A tryptophan, the largest of the amino acids, follows a tyrosine and an arginine along one helix of the target, a bacterial helix-turn-helix domain-containing protein.

Target sequence: MHELDDRWLSVDEISQYLGVSSDSVYRWIDKHRMPAHKVGRFWKFKKTEVDDWVRGGGASDQANKGGRGA

Starting antibody Fv: VH: EVQLVQSGAEVKKPGASVKVSCKASGYTSSKSIIHWVRQAPGQGLEWIGGILPDGDYTKYRQKFQGRVTMTADTSTSTVYMELSSLRSEDTAVYYCARRGDSDDDEEDVDRIDVWGQGTLVTVSS VL: DVQVTQSPSSLSASVGDRVTITCRSSQSLKNILGKFALSWYLHKPGKAPQLLIYEASTRASGVPDRFSGSGSGTDFTLTISSLQPEDFATYYCMQLFATPYTFGQGTKVEIK

Predicted complex (target, then binder):
Amino acid sequence: MHELDDRWLSVDEISQYLGVSSDSVYRWIDKHRMPAHKVGRFWKFKKTEVDDWVRGGGASDQANKGGRGA
Amino acid sequence: EVQLVQSGAEVKKPGASVKVSCKASGYTSSKSIIHWVRQAPGQGLEWIGGILPDGDYTKYRQKFQGRVTMTADTSTSTVYMELSSLRSEDTAVYYCARRGDSDDDEEDVDRIDVWGQGTLVTVSS
Amino acid sequence: DVQVTQSPSSLSASVGDRVTITCRSSQSLKNILGKFALSWYLHKPGKAPQLLIYEASTRASGVPDRFSGSGSGTDFTLTISSLQPEDFATYYCMQLFATPYTFGQGTKVEIK
Repeated sequence: MHELDDRWLSVDEISQYLGVSSDSVYRWIDKHRMPAHKVGRFWKFKKTEVDDWVRGGGASDQANKGGRGA
Repeated sequence: EVQLVQSGAEVKKPGASVKVSCKASGYTSSKSIIHWVRQAPGQGLEWIGGILPDGDYTKYRQKFQGRVTMTADTSTSTVYMELSSLRSEDTAVYYCARRGDSDDDEEDVDRIDVWGQGTLVTVSS
Repeated sequence: DVQVTQSPSSLSASVGDRVTITCRSSQSLKNILGKFALSWYLHKPGKAPQLLIYEASTRASGVPDRFSGSGSGTDFTLTISSLQPEDFATYYCMQLFATPYTFGQGTKVEIK
């Protein structure tokens, strides 16, 4: 079990983990129910919740959900 | 189609500050980060940072941390970039930019395709 | 930080020439969606940068089909199949994979 599963990630950290812009992260919170938790004024993320959400097809407009494309 | 209109050219002395505005007009549908990019004479493009106008998010490139402040006034659809302690090497054209909203098939695509016209800031003794 | 490096820094060409510009990143730009977070811009003095290509290979709206992008991972190419007079400009690649976002140093395409 990797300790990153327990750490709270920032928008910048989760965007870097996923390789998408912070714009995409904010759209996904707003429009695609990306798992996120408001801690004070900031959005925070649990890597395992986001991984589950990606595997469930939450990340895209149905083009290449949760996967690596060619 | 969203358009970005920036404030006019500025001439400043070393040590002063400049505040450049970027107003969004036209159709606006979703939140988007406003990015700031500059180009000094004879140099390439350089990303300065970005702000989400209606969210508590800002990010600055490390070299500008402590000298740049980005703010937003959502009631006027305007963002501002303030750069302090100006030096001659801050002479540049400053652009704001964002993702466009008019392309439905690209809603989840990372691109920066709407740009302001640029604001020349000249820092000279 | 992710760095992107362009080659060449400049080139001279004639109208009608095929022009190829390369961009190499310090790490893979493949994101969780399987896309490559690499854009190409055209920039002329006194004008805003114009997006040509995003996601390595997708042409932006209104961009002529003589512009094409290719590549994967760390190595990317912009090709102009038949250079036109309006194409003499400076071209930049930009990575949108991770902040701070970074541009290549630029490639100036000059008339021969």

All structures and binding outcomes here are computed predictions, not measurements. Numbering is sequential along each chain, and residues without a heavy-chain or light-chain label belong to the target. Each mutant is compared with the parent sequence, the best design so far.

Q: Should I expect heavy-chain K31F + heavy-chain R99F + light-chain A98L to leave binding intact, or change it? These positions lie in CDR-H1, H3 and L3 of a starting design with no reliable pose.

A: Change it, for the better, the prediction says, and this becomes the parent sequence. Heavy-chain Phe31 lies against Tyr26, Ile29, Asp30 and Trp43, heavy-chain Phe99 meets Asp23, and light-chain Leu98 grazes the target. Covering a largely hydrophobic patch plausibly helps, though the mutations share the credit.

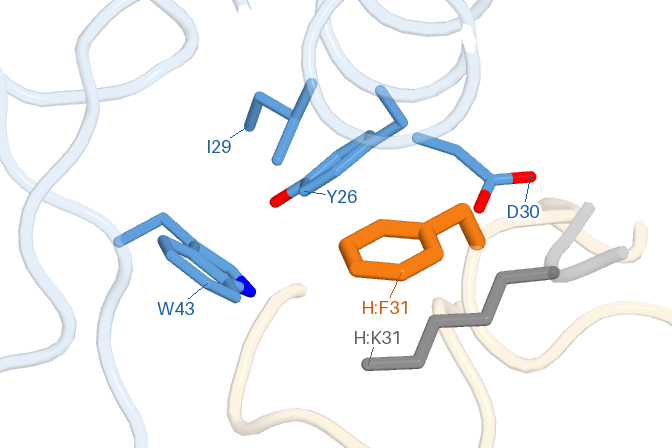
Heavy-chain K31F beside Tyr26, Ile29, Asp30 and Trp43, with the old binder laid onto the new pose (old side chain gray, new orange, target blue). Each close-up shows one of several predicted models, with close polar atoms joined by dashes; some don't hold up in repeat predictions, and the text doesn't count them.

Q: Say what heavy-chain I33Y + light-chain L33Y does to the interaction. The CDR-H1 isoleucine rests on Ser22, Asp23 and Tyr26, the CDR-L1 leucine on Trp28 and Ala59.

A: It loosens the predicted interaction, and no dependable pose remains. Tyrosine may be too bulky for one or both sites.

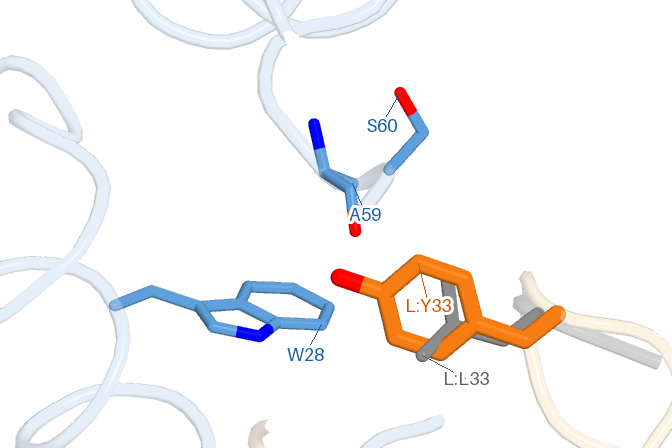
Light-chain L33Y laid onto the earlier pose, near Trp28, Ala59 and Ser60.

Q: What's the verdict on heavy-chain D110E? This CDR-H3 aspartate hydrogen-bonds to Ser24 and forms a salt bridge with Arg27.

A: Unfavourable, with weaker predicted binding and an uncertain pose. The charge is unchanged, so glutamate's extra length probably fits poorly in this parent sequence.

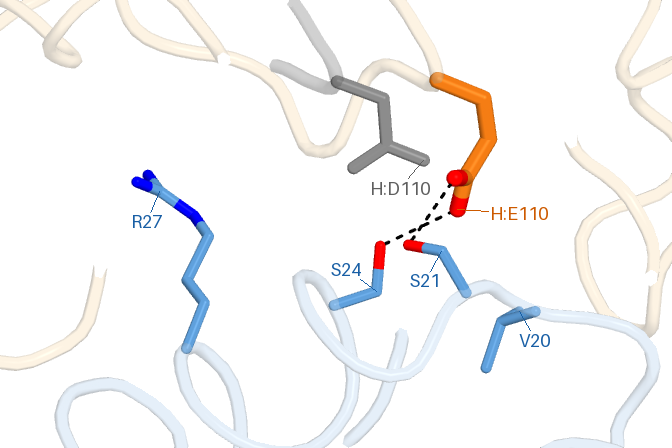
Heavy-chain D110E with Val20, Ser21, Ser24 and Arg27.

Q: Should I expect heavy-chain F31L + heavy-chain D56S + light-chain F97L to alter binding? In order, the old residues cover the Tyr26 patch, touch Arg41 and Phe42 from CDR-H2, and contact Gly19 and Ser21 from CDR-L3.

A: Expect binding to stay intact; the parent sequence stands. Heavy-chain Leu31 loses Trp43 and heavy-chain Ser56 only skims the target, while light-chain Leu97 keeps a backbone hydrogen bond to Ser21 and heavy-chain Tyr57 gains Val11. Gains and losses may cancel.

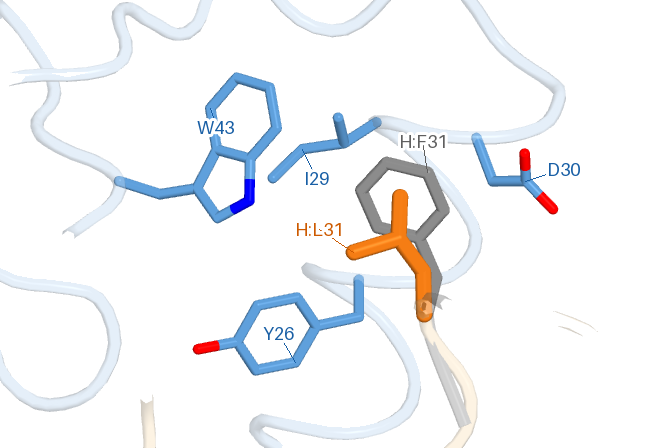
Heavy-chain F31L with Tyr26, Ile29, Asp30 and Trp43.

Q: Say what heavy-chain D110Y + light-chain F97L does to the interaction. The aspartate holds Ser24 and Arg27; the phenylalanine touches Gly19 and bonds to Ser21.

A: Nothing notable; the modelled interaction holds, and neither mutation is kept. The tyrosine brushes Ser24 and Trp28, the salt bridge goes, and heavy-chain Asp108 loses its bond to His32. The Ser21 bond survives, presumably because it uses only backbone atoms.

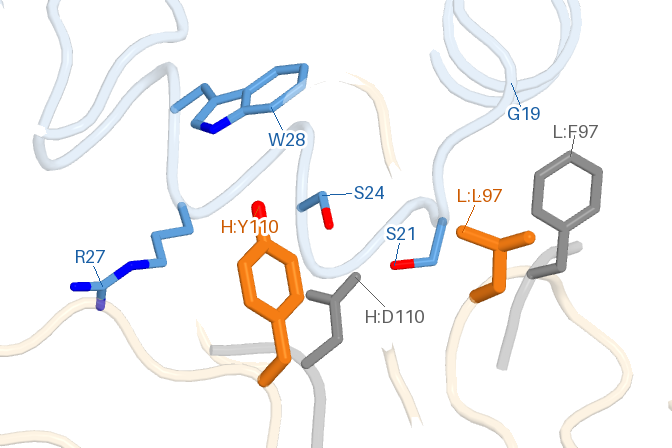
Heavy-chain D110Y + light-chain F97L with Gly19, Ser21, Ser24, Arg27 and Trp28.

Q: What's the verdict on heavy-chain H35Y + heavy-chain G55S? The CDR-H1 histidine hydrogen-bonds to Asp23; the CDR-H2 glycine has no lasting contact.

A: Strongly unfavourable, with much weaker predicted binding and no trustworthy pose. Tyrosine may crowd Asp23, or serine may strain a turn that needs glycine.

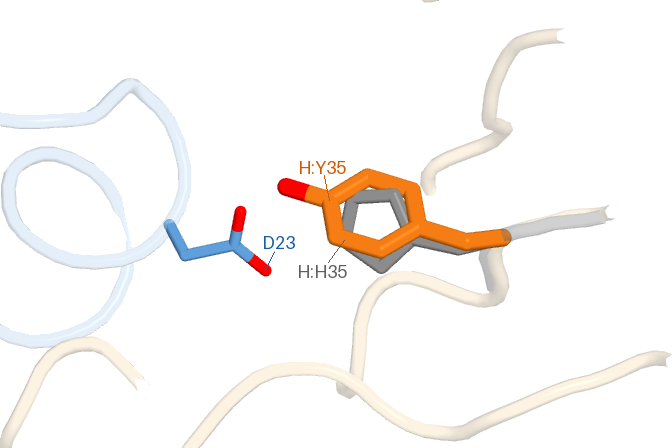
Heavy-chain H35Y laid onto the earlier pose, beside Asp23.

Q: Should I expect light-chain L33I + light-chain T99D to leave binding intact, or change it? The leucine contacts Trp28 and Ala59, and the CDR-L3 threonine just reaches Asp12 and Ser22.

A: Expect a change for the better, and both mutations carry forward. The isoleucine keeps only Ala59, but the aspartate hydrogen-bonds to the backbone and side chain of Ser22. Those bonds are a plausible cause, although neither mutation is tested alone.

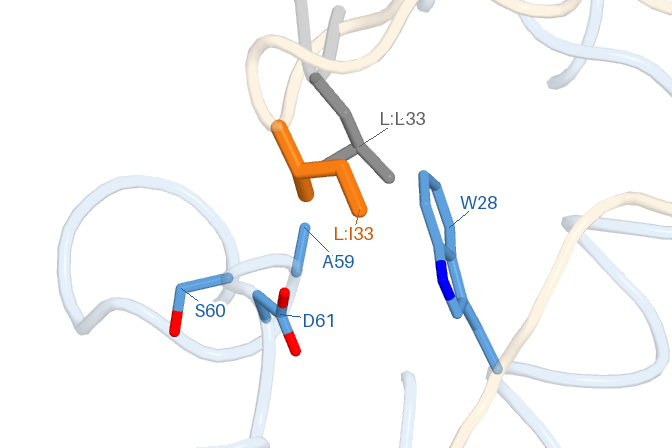
Light-chain L33I with Trp28, Ala59, Ser60 and Asp61.

Q: Say what heavy-chain S29I + light-chain Y101W does to the interaction. The CDR-H1 serine grazes Asp30, while the CDR-L3 tyrosine hydrogen-bonds to Ser21 and Asp23.

A: It greatly loosens the predicted interaction, leaving the pose unresolved. Tryptophan is larger and lacks the bonding hydroxyl, a likely problem, though the isoleucine may contribute.

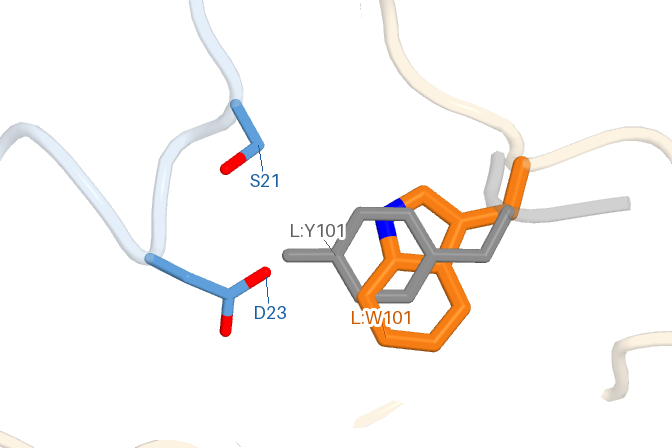
Light-chain Y101W with Ser21 and Asp23.

Q: What's the verdict on heavy-chain F99K + light-chain D99L? The phenylalanine leans on Asp23, and the aspartate bonds to Ser22.

A: Unfavourable, with weaker computed binding. The lysine brings its positive charge against Arg27, and the leucine touches Ser22 without hydrogen bonding. Repulsion and lost bonds could both matter.

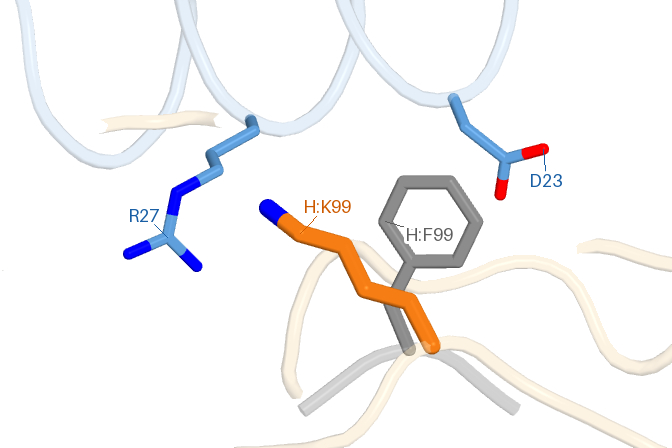
Heavy-chain F99K with Asp23 and Arg27.

Q: Should I expect heavy-chain H35K, which replaces the histidine bonded to Asp23, to leave binding intact, or change it?

A: Change it, for the worse, by prediction. Lysine forms a salt bridge with Asp23 and CDR-H3 gains contacts, while heavy-chain Ile33 loses Ser22. The contacts do not readily explain the decline; burying a flexible, charged side chain may cost more than the bridge returns.

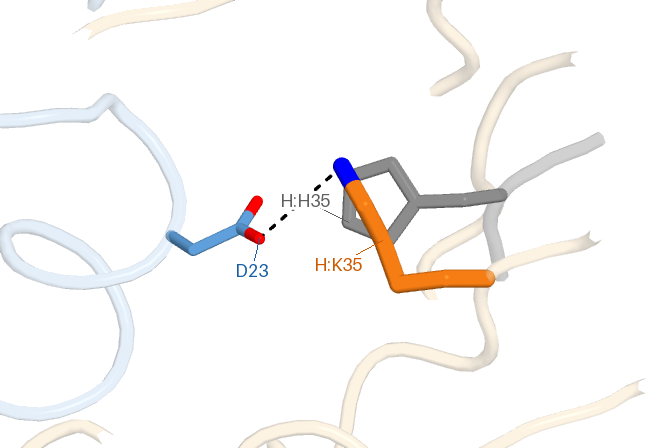
Heavy-chain H35K beside Asp23.

Q: Say what heavy-chain D110E + light-chain I32L + light-chain I33V does to the interaction. The aspartate engages Ser24 and Arg27; in CDR-L1, the first isoleucine touches Trp28 and Val54, the second Ala59.

A: Nothing notable; the predicted interaction holds, and the parent sequence stays. The glutamate merely grazes Ser24, the leucine loses Trp28, the valine keeps Ala59, and heavy-chain Glu107 nears the like-charged Asp61. These contacts leave unexplained why glutamate is tolerated here but not alone.

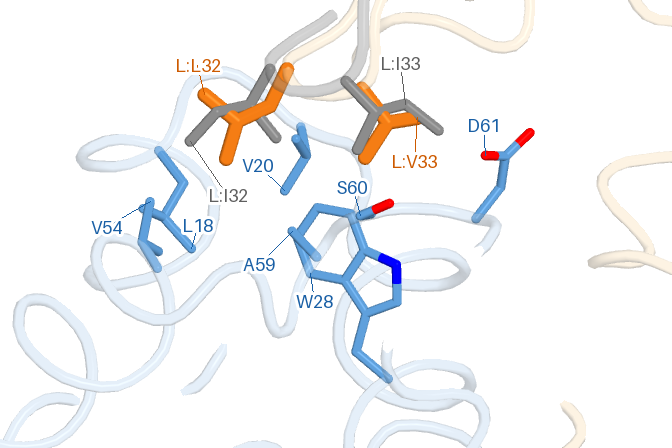
Light-chain I32L + light-chain I33V with neighbours including Trp28, Val54 and Ala59.

Q: What's the verdict on heavy-chain F31Y + light-chain K35L + light-chain D99S? The phenylalanine covers the Tyr26 patch, the CDR-L1 lysine pairs with Asp61, and the aspartate bonds to Ser22.

A: Unfavourable, with far weaker predicted binding and no settled pose. A buried hydroxyl, a deleted salt bridge or poorer bonding to Ser22 could each be responsible.

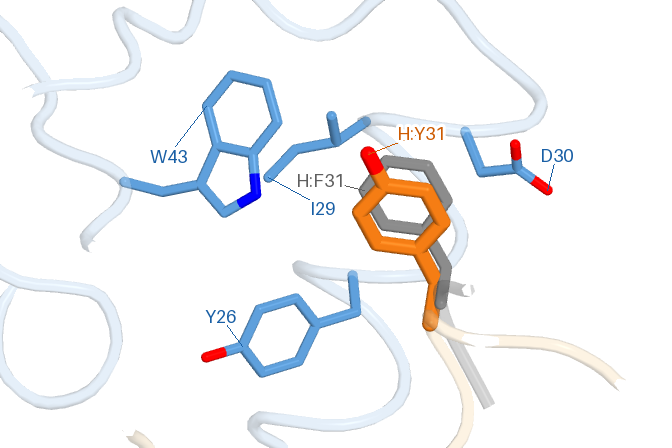
Heavy-chain F31Y with Tyr26, Ile29, Asp30 and Trp43.

Q: Should I expect heavy-chain F31K + heavy-chain F99P to alter binding? These rings rest on the Tyr26 patch and Asp23, respectively.

A: Expect a change for the worse. The antibody can no longer be placed reliably, suggesting that at least one ring matters, though proline may also distort CDR-H3.

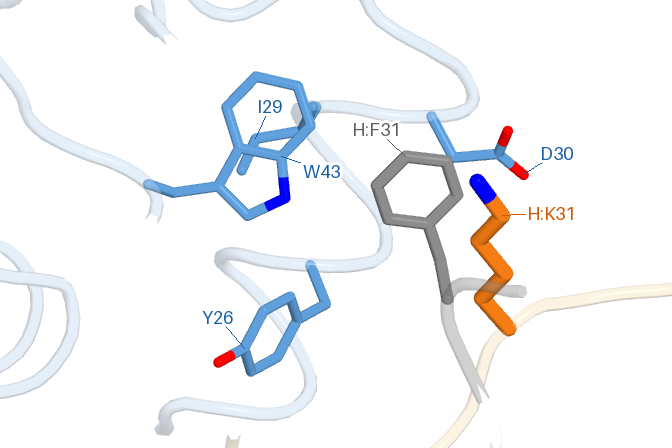
Heavy-chain F31K with Tyr26, Ile29, Asp30 and Trp43.

Q: Say what heavy-chain F31V + heavy-chain Y57F does to the interaction. The phenylalanine covers the same patch; the CDR-H2 tyrosine touches Val11 and Tyr26 and hydrogen-bonds to Asp12 and Ser22.

A: It loosens the modelled interaction. The valine scarcely reaches Tyr26, and the new phenylalanine retains only packing against Ser22 and Tyr26. Shorter reach and the missing hydroxyl are both likely costs.

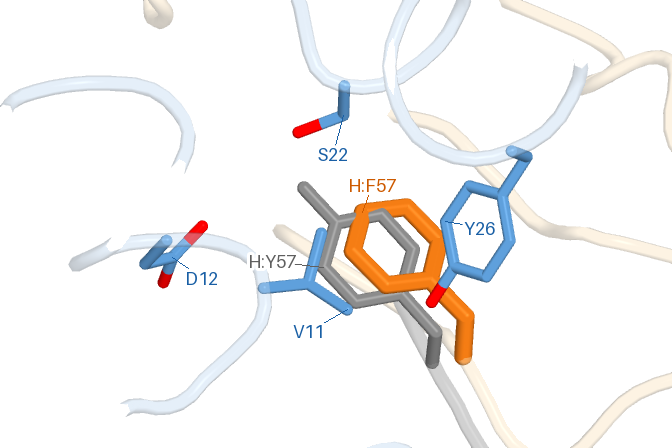
Heavy-chain Y57F with Val11, Asp12, Ser22 and Tyr26.

Q: What's the verdict on heavy-chain D103W + heavy-chain D108Q, both in CDR-H3? The first aspartate has no persistent contact; the second pairs with Arg27 and hydrogen-bonds to Trp28 and His32.

A: Neutral. Predicted binding is about unchanged, and the mutant is set aside. The tryptophan finds no steady partner, while the glutamine bonds to Ser24 and rests on Trp28, perhaps offsetting the lost bridge.

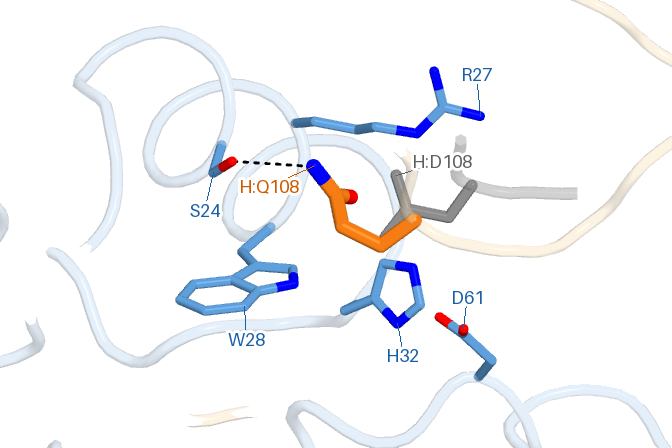
Heavy-chain D108Q with Ser24, Arg27, Trp28, His32 and Asp61.

Q: Should I expect heavy-chain D56S alone to leave binding intact, or change it? The aspartate now lies against Arg41 and Phe42, forming a salt bridge with the arginine.

A: Change it, for the better, in the computation, giving a new parent sequence. Serine touches both residues only lightly, so the contacts do not explain the gain. A small neutral residue may be cheaper to shield from water, a benefit its earlier companion mutations may have masked.

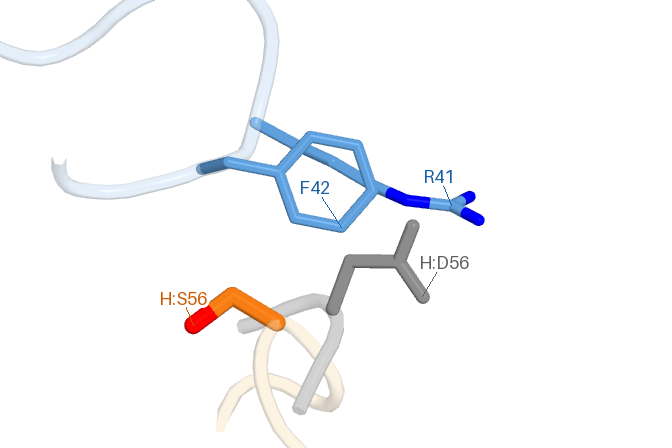
Heavy-chain D56S with Arg41 and Phe42.

Q: Say what heavy-chain V109K + heavy-chain R111M does to the interaction. In CDR-H3, the valine skims Arg27 and Asp61, and the arginine has no stable target contact.

A: It tightens the predicted interaction, and both mutations are kept. Backbone hydrogen bonds join heavy-chain Lys109 to Arg27 and heavy-chain Ser102 to Lys31, while heavy-chain Asp110 loses its Ser24 bond. The methionine has no steady partner, so the pair may work by reshaping the loop.

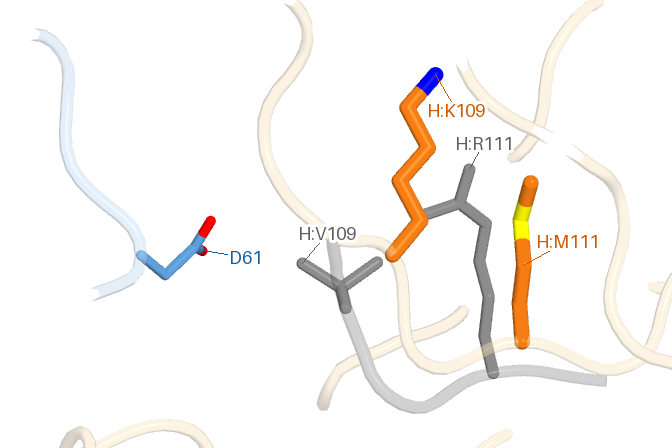
Heavy-chain V109K + heavy-chain R111M with Asp61.

Q: What's the verdict on heavy-chain D105E + heavy-chain D110Y + light-chain F97L? The first CDR-H3 aspartate has no regular partner, the second pairs with Arg27, and the phenylalanine's backbone bonds to Ser21.

A: Favourable: predicted binding improves, and all are kept. The tyrosine lies against Ser24 and Arg27 and hydrogen-bonds to Trp28, while the leucine preserves the Ser21 bond. Backbone hydrogen bonds link heavy-chain Glu105 to Lys65 and heavy-chain Gly100 to Arg27. Since the tyrosine and leucine are neutral together in an earlier parent sequence, the gain may depend on the glutamate or on mutations adopted in between.

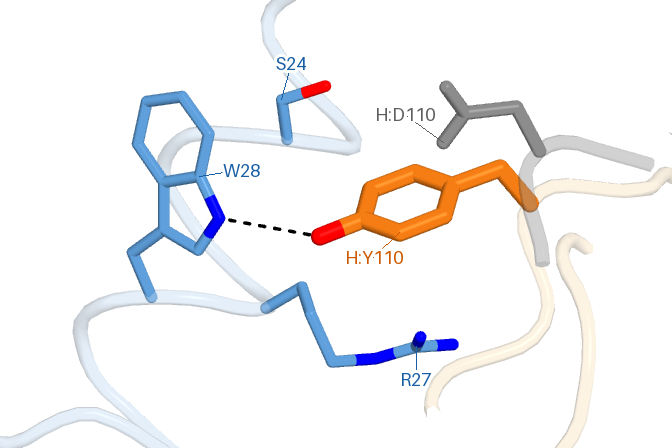
Heavy-chain D110Y with Ser24, Arg27 and Trp28.

That mutant is the best design overall, with a confidently modelled interface and far better predicted binding than the start.

Final sequence: VH: EVQLVQSGAEVKKPGASVKVSCKASGYTSSFSIIHWVRQAPGQGLEWIGGILPDGSYTKYRQKFQGRVTMTADTSTSTVYMELSSLRSEDTAVYYCARFGDSDDEEEDKYMIDVWGQGTLVTVSS VL: DVQVTQSPSSLSASVGDRVTITCRSSQSLKNIIGKFALSWYLHKPGKAPQLLIYEASTRASGVPDRFSGSGSGTDFTLTISSLQPEDFATYYCMQLLLDPYTFGQGTKVEIK

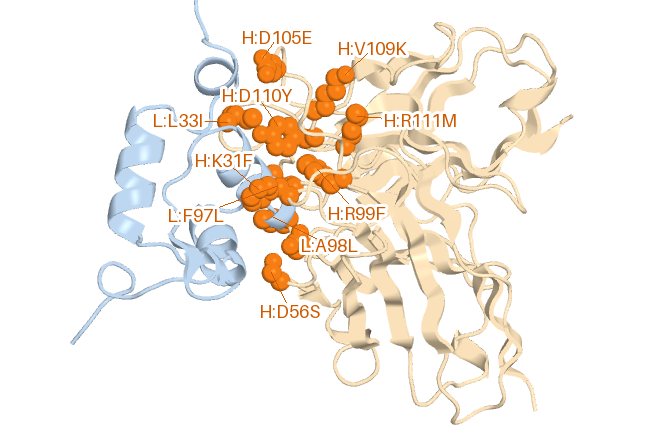
The whole final complex, target pale blue and binder pale orange, with side chains that differ from the start as orange spheres.

For this target, the predictions favour a large nonpolar side chain, such as heavy-chain Phe31, over Tyr26, Ile29 and Trp43, with heavy-chain Ile33 and heavy-chain Phe99 against Asp23. From Ser21 to Asp23 they favour well-fitted hydrogen-bonding groups: heavy-chain His35, heavy-chain Tyr57, light-chain Asp99 and light-chain Tyr101. Around Arg27 and Trp28, the preferred design combines CDR-H3 backbone bonds with heavy-chain Tyr110. It also sets small, neutral heavy-chain Ser56 beside Arg41 and keeps positive light-chain Lys35 opposite Asp61.

Most of these preferences come from combined mutations and remain inferences. They argue against enlarging the residues around Asp23, stripping hydrogen-bonding groups near Ser22, or putting lysine at heavy-chain position 99, close to Arg27. Nor is a salt bridge a goal in itself: predicted binding falls when heavy-chain H35K adds one and rises when heavy-chain D56S removes one.